A tyrosine on a loop between two helices marks one edge of the site on the target, a DUF1153 domain-containing protein. From there the surface runs across a helical face to a short strand near the N-terminus.

Target sequence: MQTTAQPTVIHRTPEQLRAQRQRLLDAVHMTHDQLRERAETYSLSMEELDVWHTIEGIDYLLEGDC

Starting design, a 91-residue minibinder: GKTYTIEIYNFIEPDGTRRPNMLIYEEGGNKPPVVAPVPESQLKEVAIIPQYEITDKYAIKQIEKQLKERKEYEKKRKKRLKKLKKKKKNQ

Folding the sequences together gives this model.
Amino acid sequence: MQTTAQPTVIHRTPEQLRAQRQRLLDAVHMTHDQLRERAETYSLSMEELDVWHTIEGIDYLLEGDC
Amino acid sequence: GKTYTIEIYNFIEPDGTRRPNMLIYEEGGNKPPVVAPVPESQLKEVAIIPQYEITDKYAIKQIEKQLKERKEYEKKRKKRLKKLKKKKKNQ
């Protein structure tokens, strides 16, 4: 039965993923280096940690993008 | 160019909490999909989260791993805060 909810599907270009990454950085008011330092020193709030993990995921996917 | 797909779904934590997550992957690529939480600040940007539960076994294992790491992070964060309070007390 296909009356149940379905996942939301969004398509992104590499440029759109980079924009999402930047919006995440803007939301926490930190640079990537600041997030990394605070993640390594356990200084991030749990919301900020979720942002950091999302950014790590985006960077992993973009790694092979020349 | 490359195109990436984001699928948004609910993951039900062991305590029953509904937490929306993203499954992100390169279309036609060979990399494993990335799972990421949807930060609370971004929930308004996504469409209404459906009642669809994730069924991808690889993604489920990755989310479970992330939850364990998140709990360990919180534990270490609490230890760090206690150490800072001790340093202030000893000064």

All structures and outcomes described here come from computation, and none has been measured.

Initially, the binder's first strand pairs with the target's through backbone hydrogen bonds to T8, I10 and R12. Its other strands cover the target helix running through T54 and L61, its first helix sits by target L24 and E47, and its second reaches the tyrosine, target Y42. Each trial changes binder residues in the reference, the best design so far.

## Trial 1: Y52H, R70I and R80Q

Together, Y52H, R70I and R80Q score level with the reference and are not kept. Loop residue H52 still lies against target A5 and P7. In the second helix, I70 trades a salt bridge with target D50 for packing on L49 and H53, while Q80 retains only the hydrogen bond to the target's T41 backbone. Neither arginine seems essential.

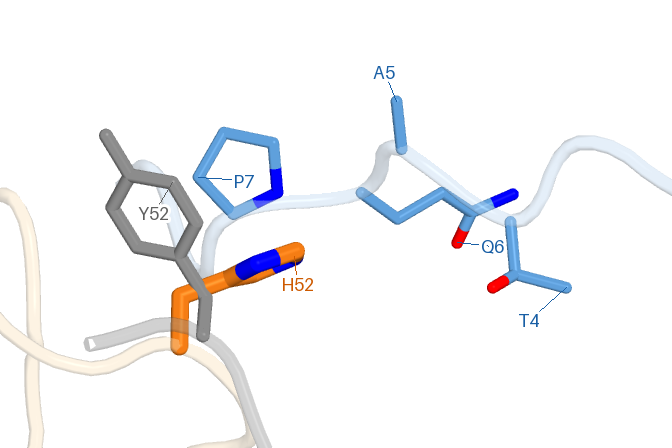
Y52H beside target T4, A5, Q6 and P7, with the old side chain gray, the new one orange and target residues blue. The close-ups each come from a single predicted structure, whose polar contacts are dashed; some don't hold up in repeat predictions, and the text doesn't count them.

## Trial 2: A36V

A36V scores above the reference and is carried forward. Both side chains rest on target T54 from the third strand. Nearby, binder P39 now reaches T54 too, and farther off binder K2 forms a salt bridge with target D65. Valine favors strands and offers more nonpolar surface, which may explain the benefit, although its own contact is unchanged.

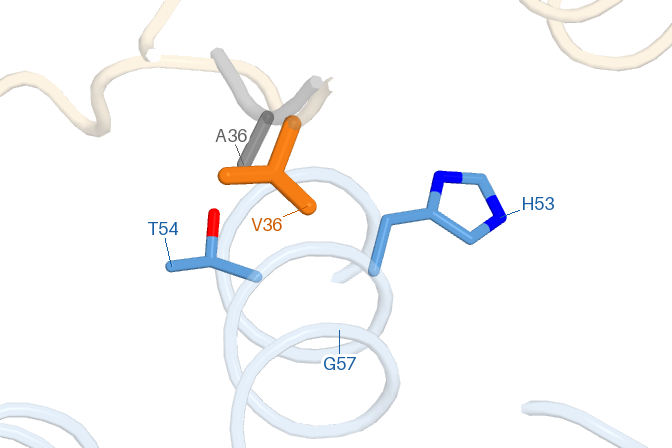
A36V with target H53, T54 and G57.

## Trial 3: Q51H and R80E

Q51H with R80E is predicted to be harmless but no improvement, so the reference stands. Binder position 51 gives up its loop contact with target T4. E80 loses the arginine's hydrogen bonds and only grazes target T41 and Y42. Tolerance of a charge reversal suggests that this end of the second helix contributes little.

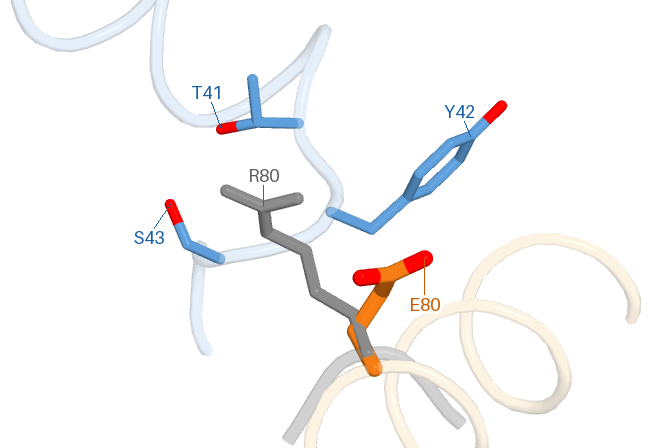
R80E near target T41, Y42 and S43.

## Trial 4: R70V

R70V makes no appreciable difference and is set aside. The arginine packs against target M46, hydrogen-bonds to its backbone and pairs with D50, whereas valine touches only L49. The salt bridge appears dispensable, perhaps because water competes for these charges.

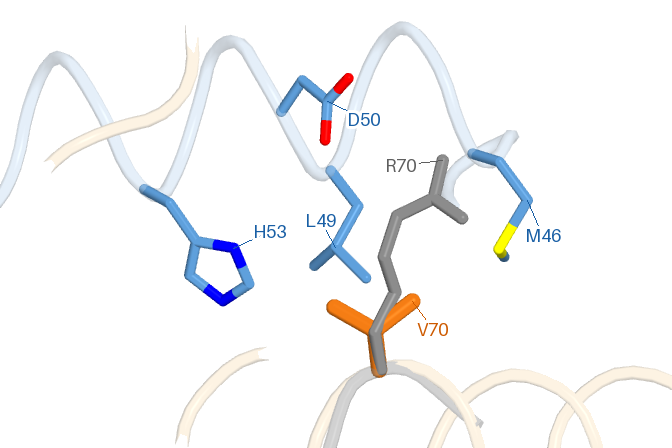
R70V facing target M46, L49, D50 and H53.

## Trial 5: E7A and Y73R

E7A and Y73R bring a predicted loss and are discarded. In the first strand, A7 picks up target P7, where glutamate had little contact to lose. In the second helix, R73 keeps target Y42 and L49 but forfeits the tyrosine's packing on A39 and M46 and its hydrogen bonds to the R38, S43 and L44 backbone. Replacing a ring with a charge in this largely nonpolar niche is the likelier cause, though it is not tested alone.

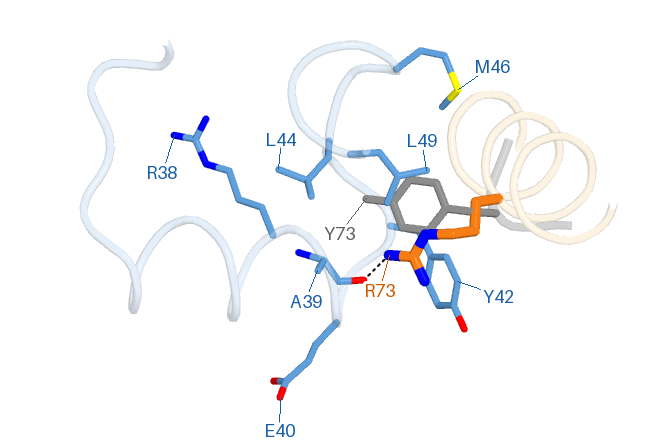
Y73R among target A39, Y42, L44, M46 and L49.

## Trial 6: P39L and R70Y

The pair P39L and R70Y scores below the reference and is dropped. Y70 packs broadly along the target helix and hydrogen-bonds to D50. L39, just before the binder's first helix, loses proline's contacts with target L24 and T54, and the backbone of binder P37 no longer bonds to T54. Since position 70 accepts other substitutions, losing the rigid proline is the more plausible cause, but tyrosine's bulk cannot be excluded.

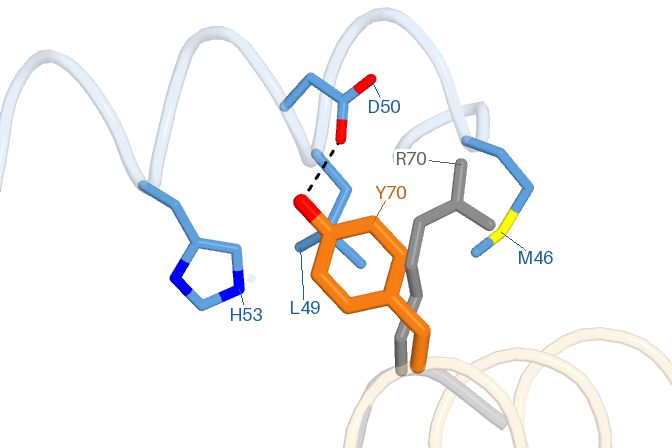
R70Y alongside target M46, L49, D50 and H53.

## Trial 7: V36A and Y52P

Combining V36A with Y52P leaves the prediction about even, and the reference keeps V36 and Y52. A36 still meets target T54, and P52 covers target A5, Q6 and P7 as tyrosine does. Binder Q51 gains hydrogen bonds to target T8, which might offset the reversal of the earlier valine change.

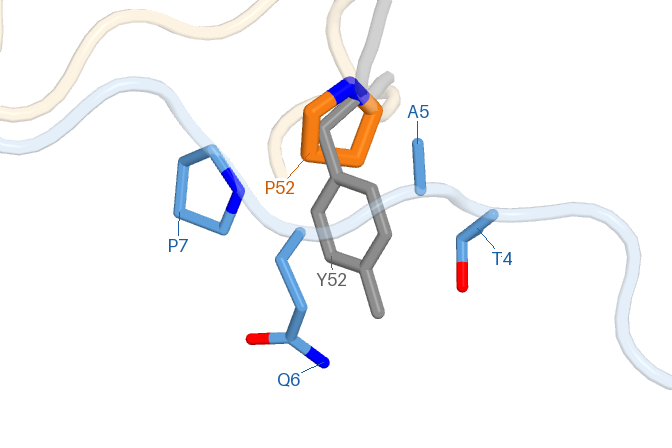
Y52P next to target T4, A5, Q6 and P7.

## Trial 8: V46F, I48P and P50S

V46F, I48P and P50S yield a predicted gain, and all enter the reference. From the first helix, F46 reaches target I10, where valine has no stable contact. In the following loop, P48 remains marginal, while S50 hydrogen-bonds to target Q6 and T8. Unlike proline, serine has a backbone NH and a hydroxyl to donate. Binder E45 also gains a salt bridge with target R12. The target's strand seems better enclosed, though no single change can be credited.

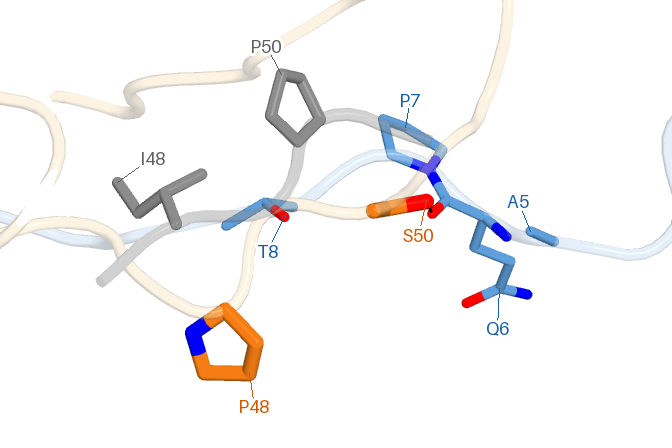
P50S and I48P by target A5, Q6, P7 and T8, with the old binder laid onto the new pose.

## Trial 9: E26K and S41I

E26K and S41I are jointly predicted to be helpful and are adopted. In the second strand, lysine replaces a scarcely engaged glutamate and forms a salt bridge with target D65. In the first helix, I41 gives up serine's side-chain hydrogen bond to target E47, keeps the backbone one, and packs against L24, A27 and V51. Charge complementarity and nonpolar burial could both contribute.

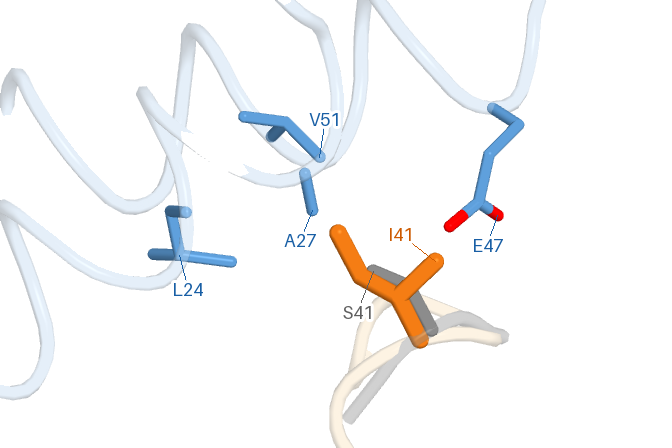
S41I amid target L24, A27, E47 and V51.

## Trial 10: Y73H

With Y73H the design scores about the same, so tyrosine stays. Histidine preserves the packing on target A39, Y42, L44, M46 and L49 and the hydrogen bond to the L44 backbone, losing that to S43. Set beside Y73R, this suggests that a flat ring matters more than the hydroxyl.

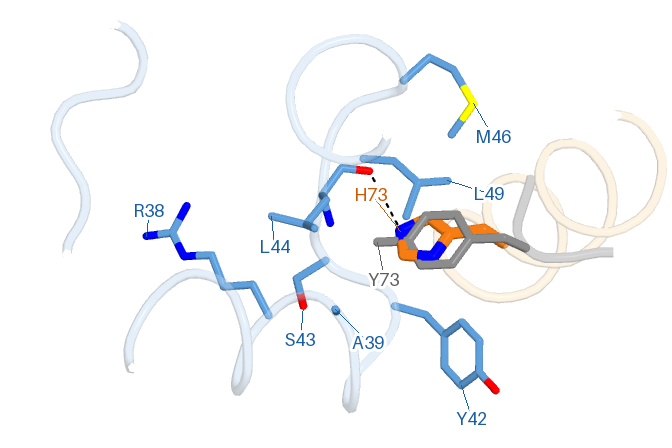
Y73H with target A39, Y42, S43, L44, M46 and L49.

## Trial 11: Q42T and S50H

Q42T plus S50H is predicted to be harmful, and neither is retained. Binder Q42 lies against target Q20 and L24, which the shorter threonine hardly reaches. H50 maintains serine's hydrogen bonds to target Q6 and T8. The contacts therefore point to lost packing from the first helix, although histidine may carry its own cost.

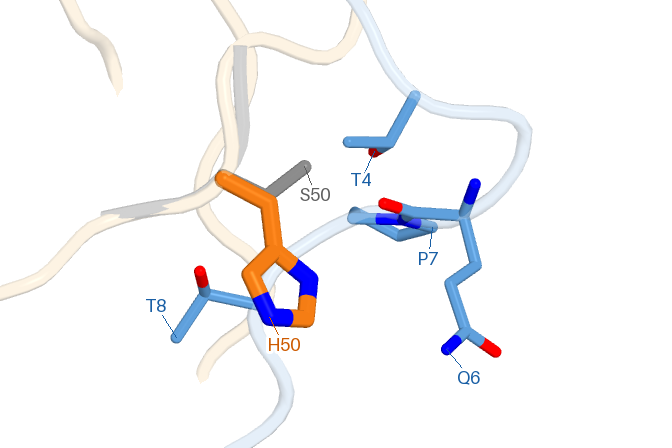
S50H beside target T4, Q6, P7 and T8.

## Trial 12: I24W

I24W scores far below the reference and is rejected. From the second strand, isoleucine touches target L61, while tryptophan also reaches T54, G57 and I58. Yet binder M22 and V36 lose target T54, and binder I41 loses target A27. The large indole probably wedges the sheet away from the target helix, displacing its neighbors.

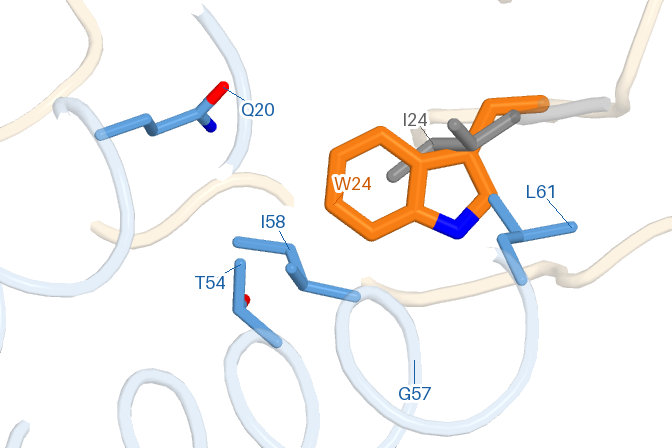
I24W opposite target T54, G57, I58 and L61.

## Trial 13: Y4V and K76R

A predicted loss follows from Y4V and K76R, leaving the reference as it is. R76 reproduces lysine's contacts with target Y42. V4 keeps the strand pairing with target R12 and the packing on L17, but loses P14, L61, L62 and the hydrogen bond to D65. The likely cause is that valine cannot span the nonpolar patch that tyrosine covers.

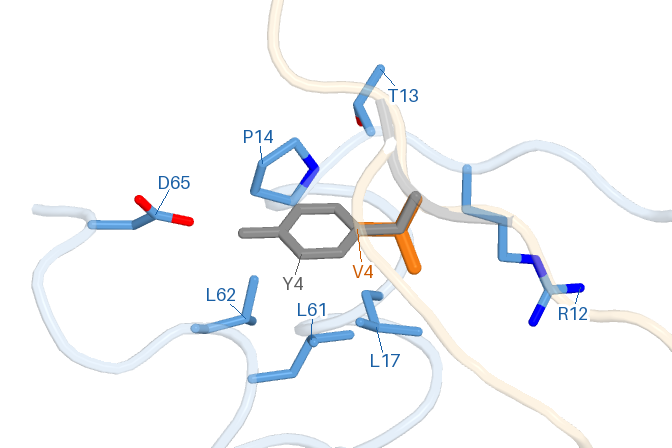
Y4V among target R12, P14, L17, L61, L62 and D65.

## Trial 14: I8D and I41F

I8D with I41F produces a large predicted loss and goes no further. D8 still pairs with target T8, but aspartate suits strands poorly and is costly to shield from water. F41 touches the same nonpolar residues as isoleucine, yet the backbones of binder positions 40 and 41 both lose their hydrogen bonds to target E47. A weakened strand, a displaced helix or both may be responsible.

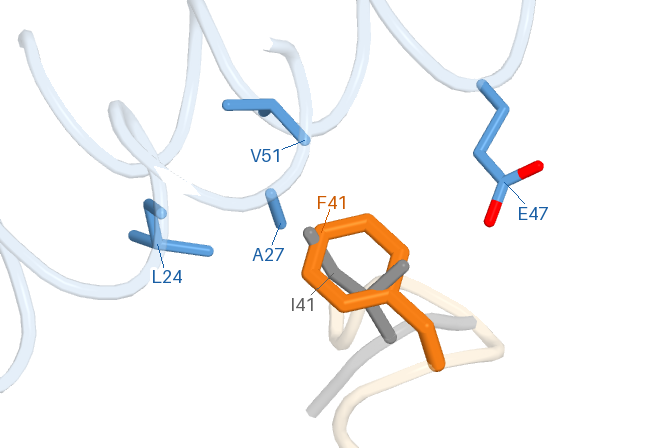
I41F near target L24, A27, E47 and V51.

## Trial 15: I41V and Q42L

The design carrying I41V and Q42L scores above the reference and replaces it. V41 keeps target A27 and the backbone bond to E47 but releases L24 and V51. L42 takes over glutamine's packing on target Q20 and L24, and binder E45 gains a hydrogen bond to Q20. Leucine is plausibly a better partner for target L24 than a polar amide, though this trial cannot separate the changes.

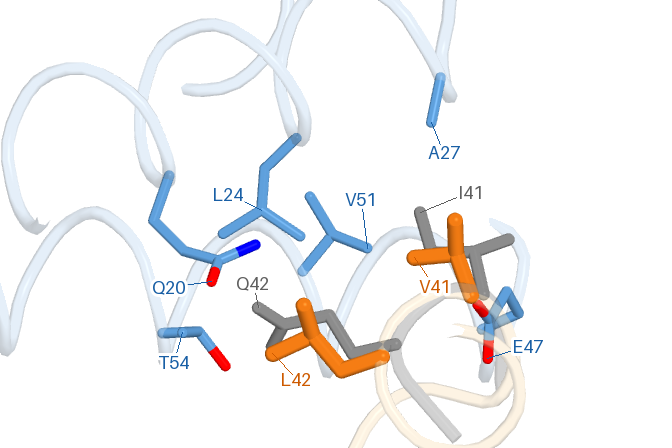
I41V and Q42L with target Q20, L24, A27, E47 and V51.

## Trial 16: N30T

N30T is predicted to be neutral and is not taken up. Neither residue makes a lasting contact with the target from this binder loop, consistent with the lack of effect.

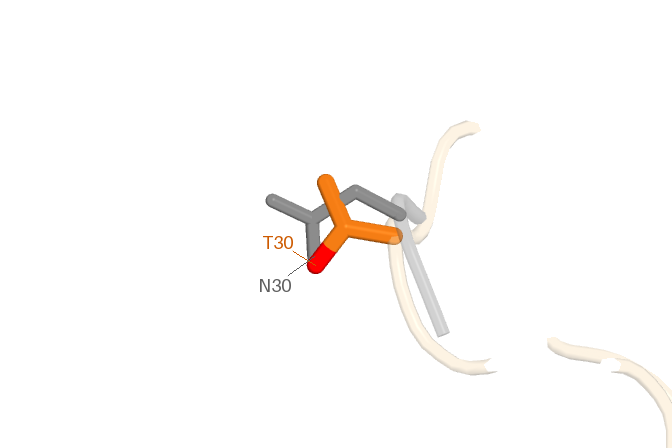
N30T, with no target residue close enough to be drawn.

## Trial 17: T5Y, Y9F and K31Q

T5Y, Y9F and K31Q together score below the reference and are left out. In the first strand, Y5 exchanges a hydrogen bond to target H11 for packing on V9 and H11, and F9 loses target P7. Loop residue Q31 stays against target Y60 but no longer bonds to its backbone. The added packing may not repay the lost interactions, but the individual effects are unresolved.

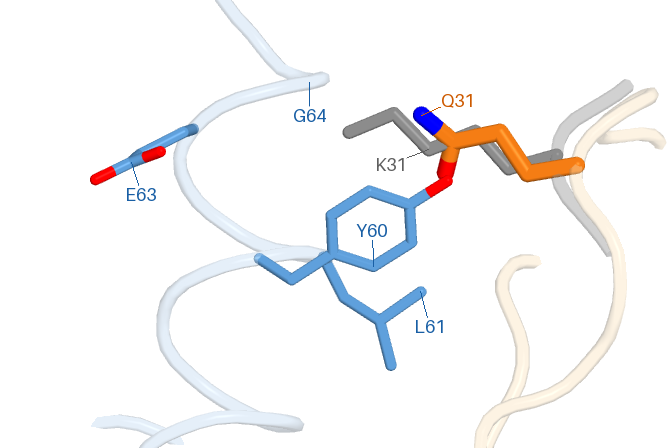
K31Q by target Y60, L61, E63 and G64.

## Trial 18: N30T and V41I

N30T and V41I score on a par with the reference, which is retained. T30 again stays clear of the target. I41 touches target L24 in place of A27 and keeps the backbone bond to E47. Valine and isoleucine thus seem interchangeable here, suggesting that Q42L supplies the gain in trial 15.

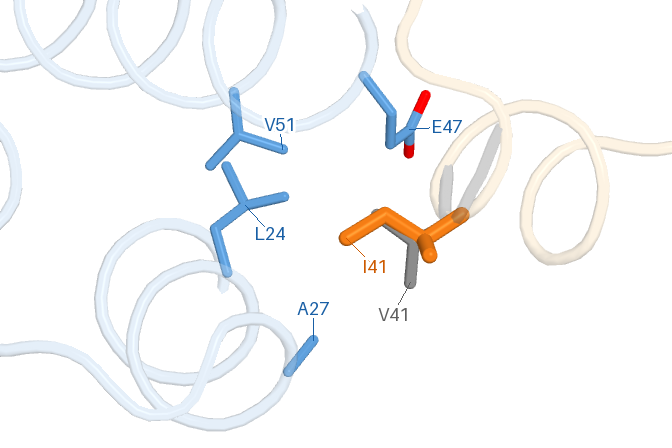
V41I facing target L24, A27, E47 and V51.

## What the target asks of a binder

The best design is that of trial 15, which scores far above the start and has a confidently predicted interface. It carries E26K, A36V, S41V, Q42L, V46F, I48P and P50S.

Final sequence: GKTYTIEIYNFIEPDGTRRPNMLIYKEGGNKPPVVVPVPEVLLKEFAPISQYEITDKYAIKQIEKQLKERKEYEKKRKKRLKKLKKKKKNQ

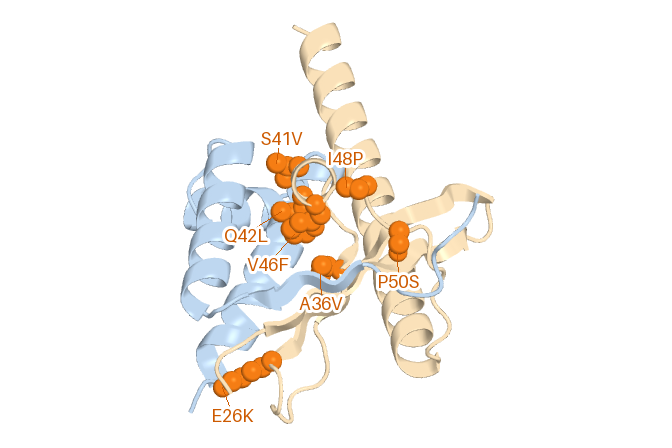
The whole final complex, with the target pale blue, the binder pale orange and side chains that differ from the start as orange spheres.

The predictions favor a binder whose positions 4, 6 and 8 pair with the target's strand, with a tyrosine at 4 spanning target P14, L17, L61 and L62. Against the target helix bearing T54 and L61, they favor compact, branched nonpolar residues such as I24 and V36. The first helix does best with valine or isoleucine at 41, leucine at 42 against target L24, and its backbone bonded to target E47. In the second helix, a ring at 73, either tyrosine or histidine, suits the niche beside target Y42.

Other preferences emerge only from combined changes: phenylalanine at 46 over target I10, serine at 50 beside target Q6 and T8, and lysine at 26 opposite target D65. Binder positions 30, 51, 52, 70 and 80 appear more permissive.

The clearest thing to avoid is tryptophan's bulk at binder position 24. With less certainty, because each accompanies other changes, the predictions also disfavor shorter side chains at 4 and 42, aspartate at 8, phenylalanine at 41, arginine at 73, replacing P39, and surrendering the hydrogen bonds of T5 and K31. Added contact appears useful mainly where it leaves the neighboring packing and backbone hydrogen bonds largely intact.